Designing a minibinder against the ribonuclease P protein

The target is the protein component of ribonuclease P from Gammaproteobacteria, part of the enzyme that trims the 5′ ends of precursor tRNAs. The site spans helices, strands and loops, and mixes hydrophobic side chains with charged ones.

Target sequence: MSDTNFPRQVRLLTAGDFSRVFERADAKAQTSQLLILARRNDLGIARMGLVVAKKHAKRAVDRNQIKRIVRESFRHHQSELENFDCVVLSRNGAKDLDKLKLRHMVDQLWTRLGQKSNGNRSRSKQRKA

The starting design, a helical minibinder of 83 residues: DEYFDVKKFFSSIKRRVKKAPGKKGKKKLKKKFDKLVEAAKKLEKSSGSSREENLEDFLESMSEFFESAFEIIKELKKKEKSQ

Backbone model:
């Protein structure tokens, strides 16, 4: 239904896609309710995958609300996250945040993560051979 | 690249369980590792209708494993600095 806001090319789709990020994260940002792990990719775009654990939000409606808010926030921050594969993980208390607090929290997490990506952005000229 | 080397991945994860400090840490991670292995087997055997749900279960198990691993590492760093 909302595939137009979160197209397949910016999704982590396979177990391998997620496993790469879990195995070695190059950057991390977190609160007590959300964790984002990021690993650099060679694709020139930001991609995202979501894991909202059933033990953190038993009701499907609560999990879907968290997913929708996180996906929408990601869409607005994609240019800041160039070349990162990101895995967003729920933690305890994620379902108890209202929509606005959750959105503000995840917006801040993306911004912090993007500042870590910018640490080596455009510092060196790229020499063409 | 869609290719996922299940054997290599689980060898890497198993090594983290063995390197976990303390008996309690090793037991906790091993329990979650065993759950992760079972979810991976179920996903690998998936055909058709159950695959998406089995992928979510696998990812949930992986998330639980790594969340526990991060917690154990965080506790150890606190102890090292206080000692």
């Amino acid at each position: 239904m909302s595939d137009t806001n979160f197209p397949r090319q910016v999704r982590l789709l396979t177990a391998g896609d997620f496993s790469r990020v879990f195995e070695r994260a190059d950057a991390k940002a977190q609160t007590s309710q959300l964790l984002i792990l990021a690993r650099r990719n060679d694709l020139g775009i930001a991609r995202m995958g979501l894991v909202v654990a059933k033990k953190h939000a038993k009701r499907a409606v609560d999990r879907n609300q968290i997913k929708r808010i996180v996906r929408e926030s990601f869409r607005h921050h994609q240019s800041e996250l160039e070349n990162f594969d990101c895995v967003v993980l729920s933690r305890n208390g994620a379902k108890d945040l209202d929509k606005l607090k959750l959105r503000h929290m995840v917006d801040q997490l993306w911004t912090r993560l993007g500042q870590k990506s910018n640490g080596n952005r455009s510092r060196s000229k790229q020499r063409k051979a | 690249d869609e290719y996922f080397d299940v054997k290599k991945f689980f060898s890497s994860i198993k090594r983290r369980v063995k390197k976990a400090p303390g008996k309690k840490g090793k037991k906790k991670l091993k329990k979650k590792f065993d759950k992760l292995v079972e979810a991976a087997k179920k996903l690998e055997k998936s055909s058709g209708s159950s695959r998406e749900e089995n992928l979510e279960d696998f990812l949930e198990s992986m998330s639980e494993f790594f969340e526990s691993a991060f917690e154990i590492i965080k506790e150890l760093k606190k102890k090292e600095k206080s000692q």

All structures here are predicted, and each outcome comes from a computed assessment of the interface, with nothing measured. At the start, the binder's first helix lies along target A15, G16, S19 and E23, while its third helix crosses target F18, F22, L37, V51 and L89 and reaches K54, K55 and R91. Each variant adds mutations to the incumbent, the best binder design so far.

What happens when L55->I, F66->Y, E67->R and E71->K are made together in the third helix? Predicted binding is about the same, so the starting design stays. Binder I55 trades target A15 for L13 and F18, and binder Y66 adds target L37. However, binder R67 gives up the salt bridge to target R91 and sits near the like charge of target K55. The pose shifts, and gains may offset losses.

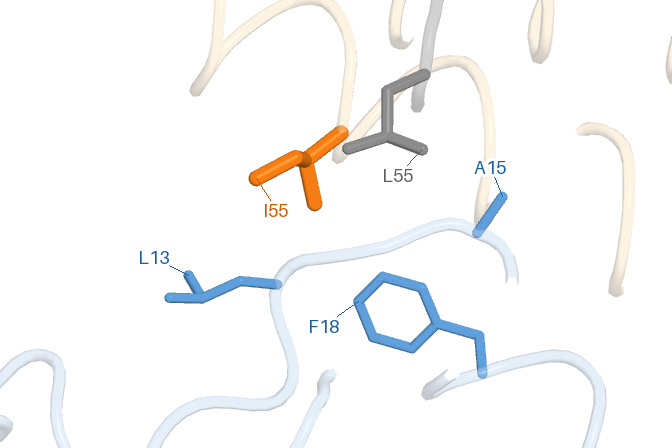
L55->I beside target L13, A15 and F18, with the old side chain gray, the new one orange and target residues blue. Dashes in these pictures mark polar contacts in a single prediction; the description keeps to bonds found in a majority of the models.

How does a variant with E2->H, E53->D, F58->N and F66->Y fare? It is expected to be a weaker binder. It cannot be placed reliably on the target, so its contacts are unknown. Losing the binder's F58 ring, which rested against target A15, is one possible cause.

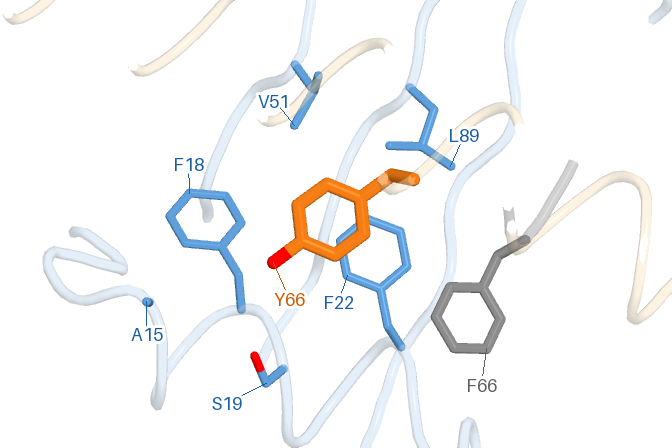
F66->Y, with the variant laid onto the earlier design's pose, near target F18, F22, V51 and L89.

What does E53->A do alone? Expected binding is essentially unchanged, and the mutation is not kept. This third-helix glutamate only grazed target K54, and alanine makes no lasting contact. Although the pose shifts, the side chain seems to contribute little.

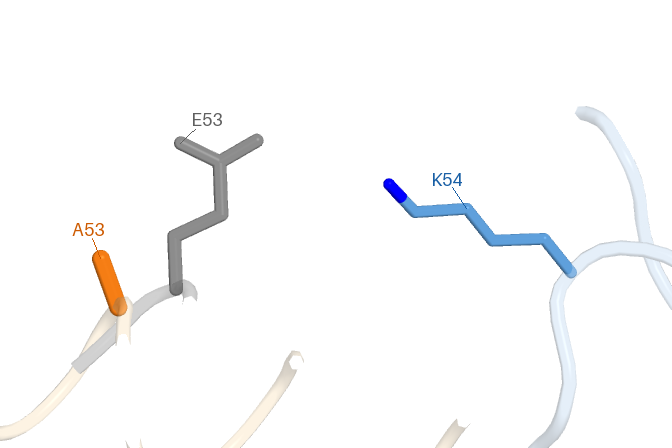
E53->A and target K54.

What comes of combining R16->A, L59->N, F70->H and E71->Q? A weaker binder is expected, with no dependable placement on the target. In the incumbent, binder R16 hydrogen-bonds to the backbone of target E23, binder L59 meets target F18 and V51, and binder F70 meets target L37. More polar side chains probably suit those hydrophobic partners poorly, though no mutation is isolated.

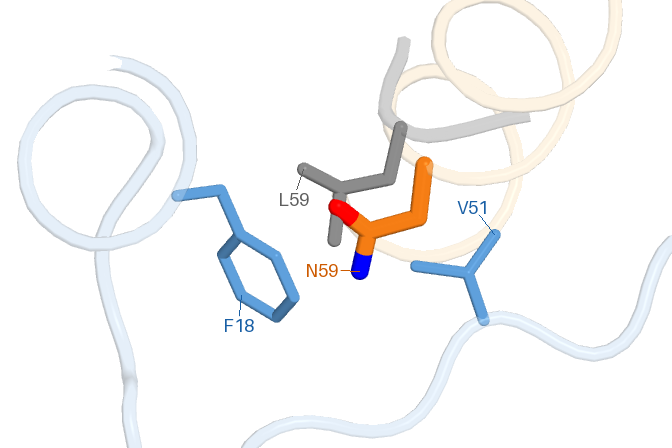
L59->N with target F18 and V51.

What is the effect of S12->R in the first helix? This variant is expected to be a much stronger binder and becomes the incumbent. Serine hydrogen-bonded to target E23, whereas arginine forms a salt bridge with it. A long, positive side chain facing that acid is the likely benefit. Binder F9 also gains contact with target E23, and binder E67 with target L89.

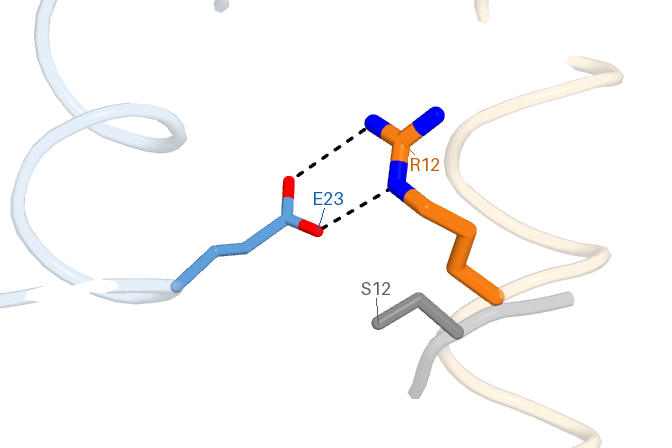
S12->R and target E23.

Does E56->D in the third helix make a difference? Yes, it gives a weaker predicted binder. The glutamate formed a salt bridge with target K67, while aspartate holds no steady contact. The charge is the same, but a side chain one carbon shorter apparently cannot reach.

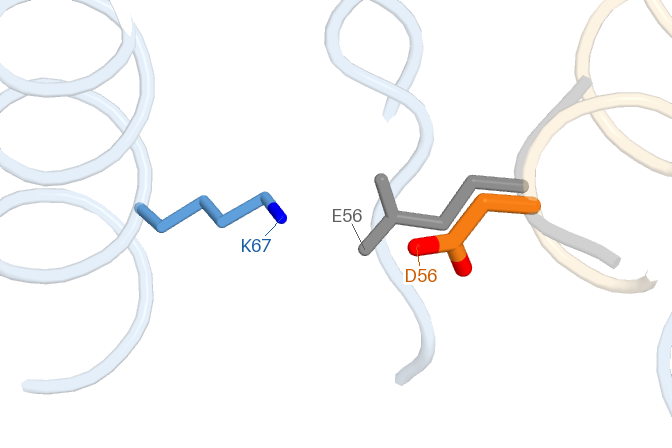
E56->D and target K67.

What about E64->D, two turns along that helix? This too is expected to bind more weakly. Aspartate keeps the salt bridge to target K55 but loses glutamate's packing against that lysine, suggesting that the extra carbon matters as well as the charge. Elsewhere, binder E67 leaves target L89.

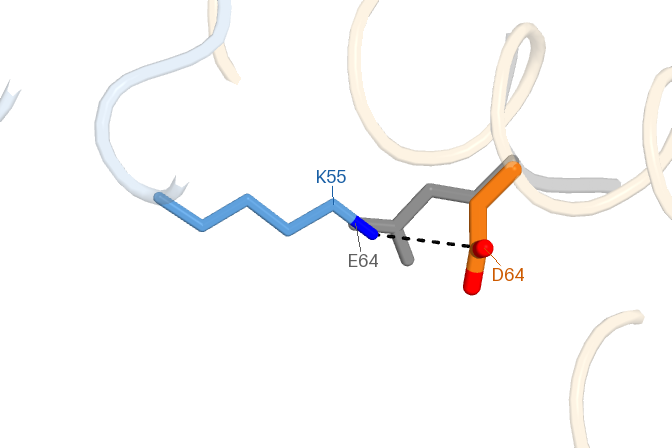
E64->D and target K55.

How does the design respond to R12->Y? The prediction is a much weaker binder. Tyrosine loses the salt bridge to target E23 and finds no stable partner. The pose shifts, breaking the hydrogen bond from binder R16 to target E23 and the salt bridge from binder D57 to target K54. Size alone does not seem to replace arginine.

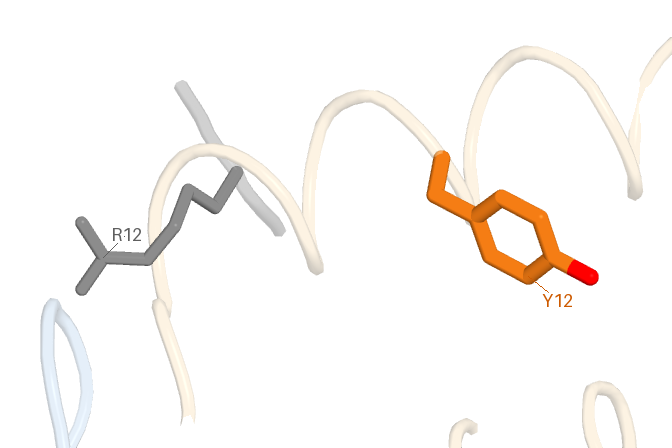
R12->Y, with the old binder laid onto the new pose and no target residue close enough to draw.

Where do D5->M, G25->D, M62->Y and E67->L lead? They yield what is expected to be a stronger binder, and all four join R12 in the incumbent. Binder M5 lies against target G16 and S19, where aspartate had no regular contact, and binder Y62 keeps methionine's partners, target S19 and F22. Binder L67 retains target L35 and L89 and exchanges the salt bridge with target R91 for packing. Binder D25, in the second helix, stays out of the interface.

The pose shifts, and binder R12 now hydrogen-bonds to the backbone of target E23. Broader nonpolar contact may explain the gain, but no single mutation can claim it.

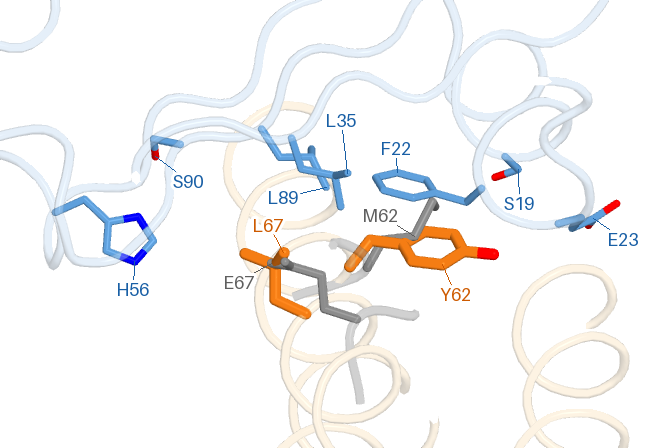
E67->L and M62->Y among target residues including S19, F22, L35 and L89.

What follows from F9->N, E60->D, S63->A and F70->I? Binding is expected to weaken. Binder N9 loses the ring's hold on target F22 and E23, and binder I70 leaves target K28, Q30 and L35 for E23 as the pose moves. Binder D60 swaps a backbone hydrogen bond at target K54 for polar links to target K55 and H56, while binder A63 moves from target V51 to F22 and L89. The new contacts apparently do not repay the lost ones.

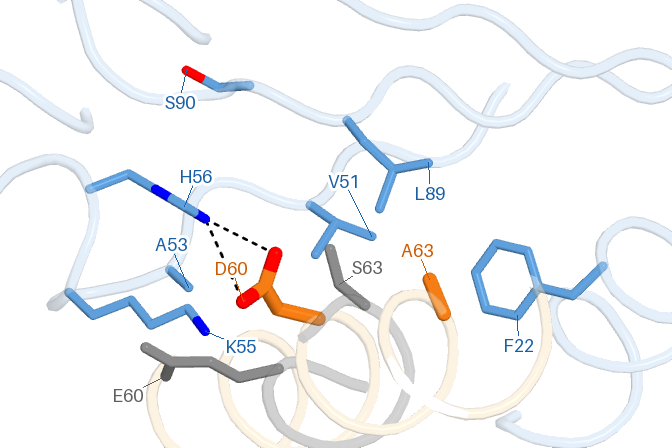
E60->D and S63->A with target F22, V51, A53, K55, H56 and L89.

And if E60->D and S63->A come with E2->M and Y62->L? A much weaker binder is expected. Binder positions 2, 62 and 63 keep their partners, but D60 only brushes the target from V51 to K54, without the backbone hydrogen bond. Binder E64, F66 and L67 each lose some packing. Shorter reach at 60 and a smaller side chain at 62 could both contribute.

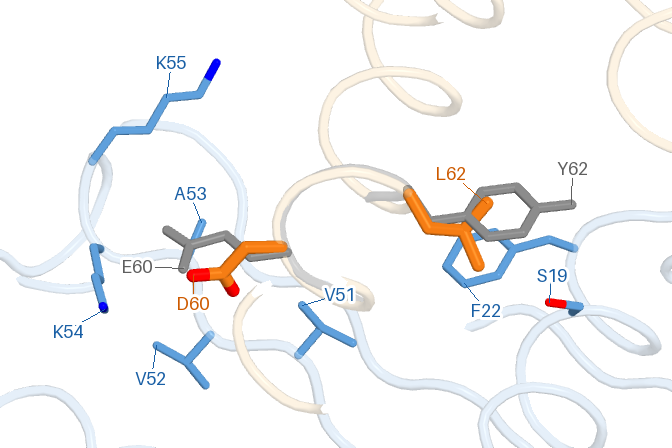
E60->D and Y62->L with target S19, F22 and V51 through K55.

How do R12->F, F58->T, E71->D and K74->E work out together? Predicted binding is far weaker. Binder F12 touches target E23 but cannot supply arginine's hydrogen bond, binder T58 loses target A15, and binder D71 loses a salt bridge to target R91. In the shifted pose, binder E74 replaces a like-charge approach to target R91 with a salt bridge to target K28, but any benefit is outweighed.

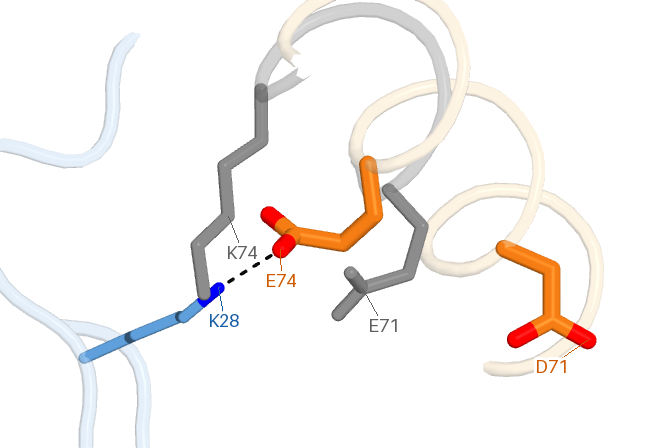
K74->E and E71->D with target K28, the old binder laid onto the new pose.

What does F66->Y do on its own? The variant is expected to bind about as well as the incumbent, which stays. Tyrosine keeps this third-helix position against target F22, L35 and L37 and adds a hydrogen bond to target K28. Binder F70 loses its contact with that lysine, perhaps cancelling the gain.

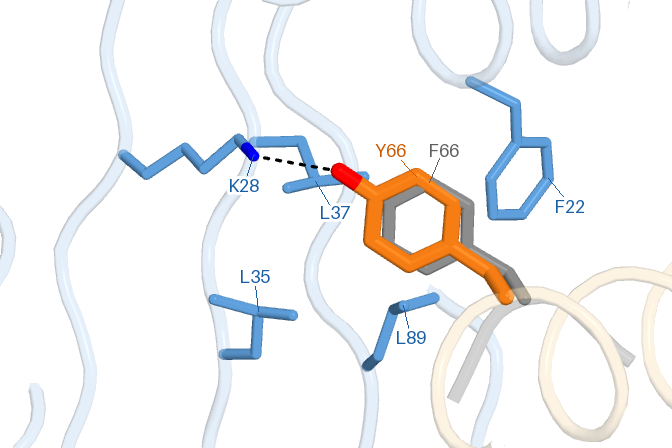
F66->Y with target F22, K28, L35, L37 and L89.

What about F66->H at the same position? Histidine is expected to make a much weaker binder. It still meets target F22 and L37, but both it and binder F70 lose target L35. Since tyrosine is tolerated, this hydrophobic patch seems to need a larger, less polar ring than histidine's.

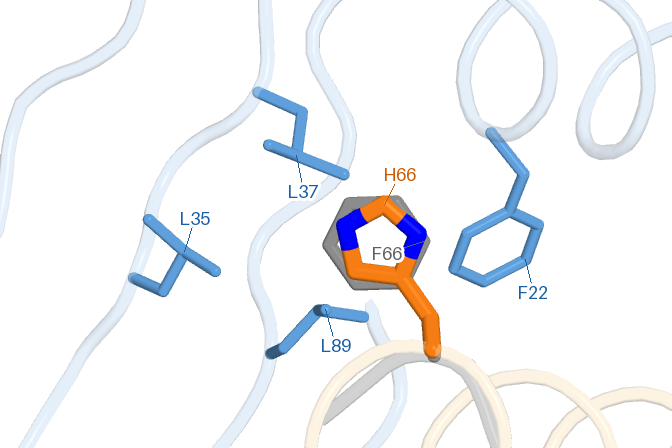
F66->H with target F22, L35, L37 and L89.

How does F58->T behave as a single mutation? Expected binding falls sharply. Threonine no longer reaches target A15 from the third helix. The effect spreads to the first helix, where binder M5 leaves target G16 and S19 for E23, and binder F9 loses target F22. The ring may therefore both cover the alanine and help seat the neighbouring helix.

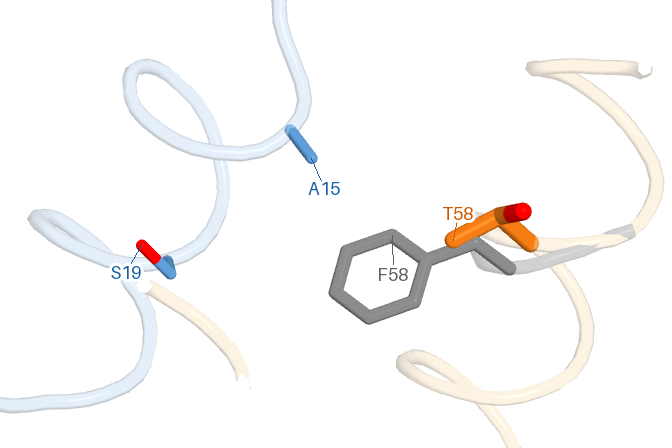
F58->T with target A15 and S19.

What results from E2->D, L59->I, E60->K and F70->L? The variant is expected to be a far weaker binder. Binder I59 keeps target F18, but binder D2 and L70 make only glancing contacts. Binder K60 loses both target A53 and the backbone hydrogen bond to target K54. A positive charge may be unwelcome beside the target's lysines, though its share of the loss is unknown.

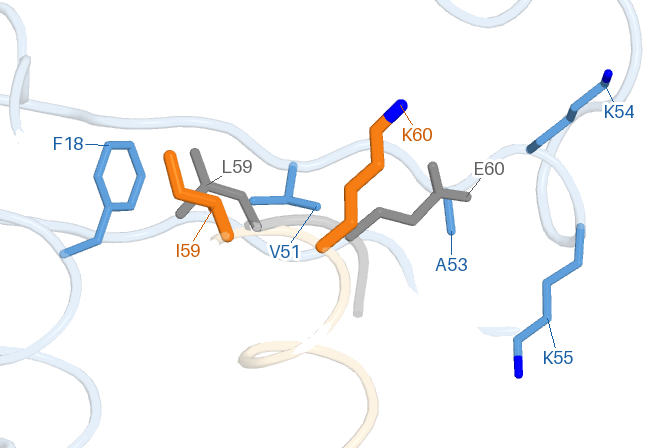
L59->I and E60->K with target F18, V51, A53, K54 and K55.

How does a variant carrying R12->Y, L59->F, E60->M and L67->D compare? Much weaker binding is predicted, and no trustworthy pose is available to explain it. The mutations remove the side chains that hydrogen-bonded to the target backbone at E23 and K54, enlarge the one facing target F18, and put a charge where leucine met target L35 and L89. Any of these could contribute.

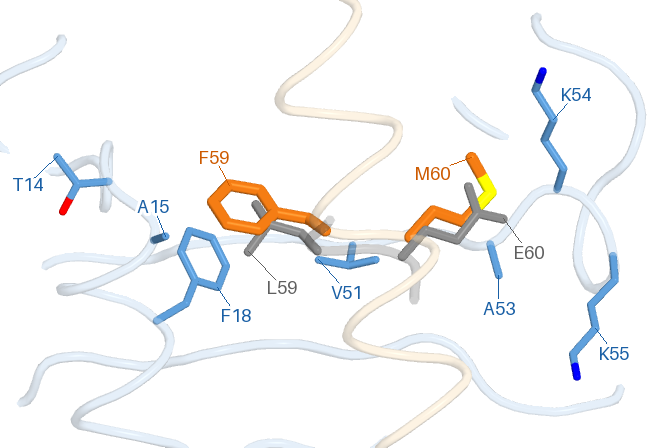
E60->M and L59->F with target residues including F18, V51, A53 and K54.

The best design overall carries D5->M, S12->R, G25->D, M62->Y and E67->L, and is expected to be a much stronger binder than the start, with a confidently predicted interface.

Its sequence: DEYFMVKKFFSRIKRRVKKAPGKKDKKKLKKKFDKLVEAAKKLEKSSGSSREENLEDFLESYSEFFLSAFEIIKELKKKEKSQ

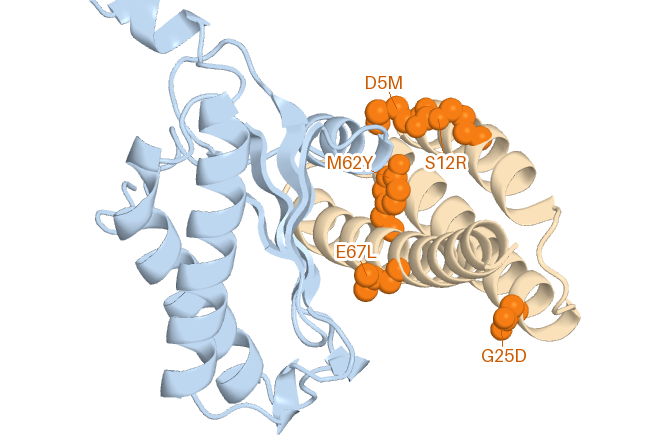
The whole final complex, with the target pale blue, the binder pale orange and side chains that differ from the start as orange spheres.

Against this target, the predictions favor a hydrophobic face edged by long polar side chains. On the binder's first helix, they favor arginine at 12, facing target E23, with M5 and F9 alongside. On the third, they favor phenylalanine at 58 over target A15, and phenylalanine or tyrosine at 66 over target F22, L35 and L37. Binder L59, Y62, L67 and F70 complete that face, although their support comes only from combined mutations.

At the edge, the predictions prefer glutamate to aspartate at binder positions 56 and 64, which faced target K67 and K55 when tested, and probably at 60, which reaches the backbone of target K54. They argue against shortening those acids, putting an aromatic ring at 12, or replacing the rings at 58 and 66 with smaller, more polar side chains.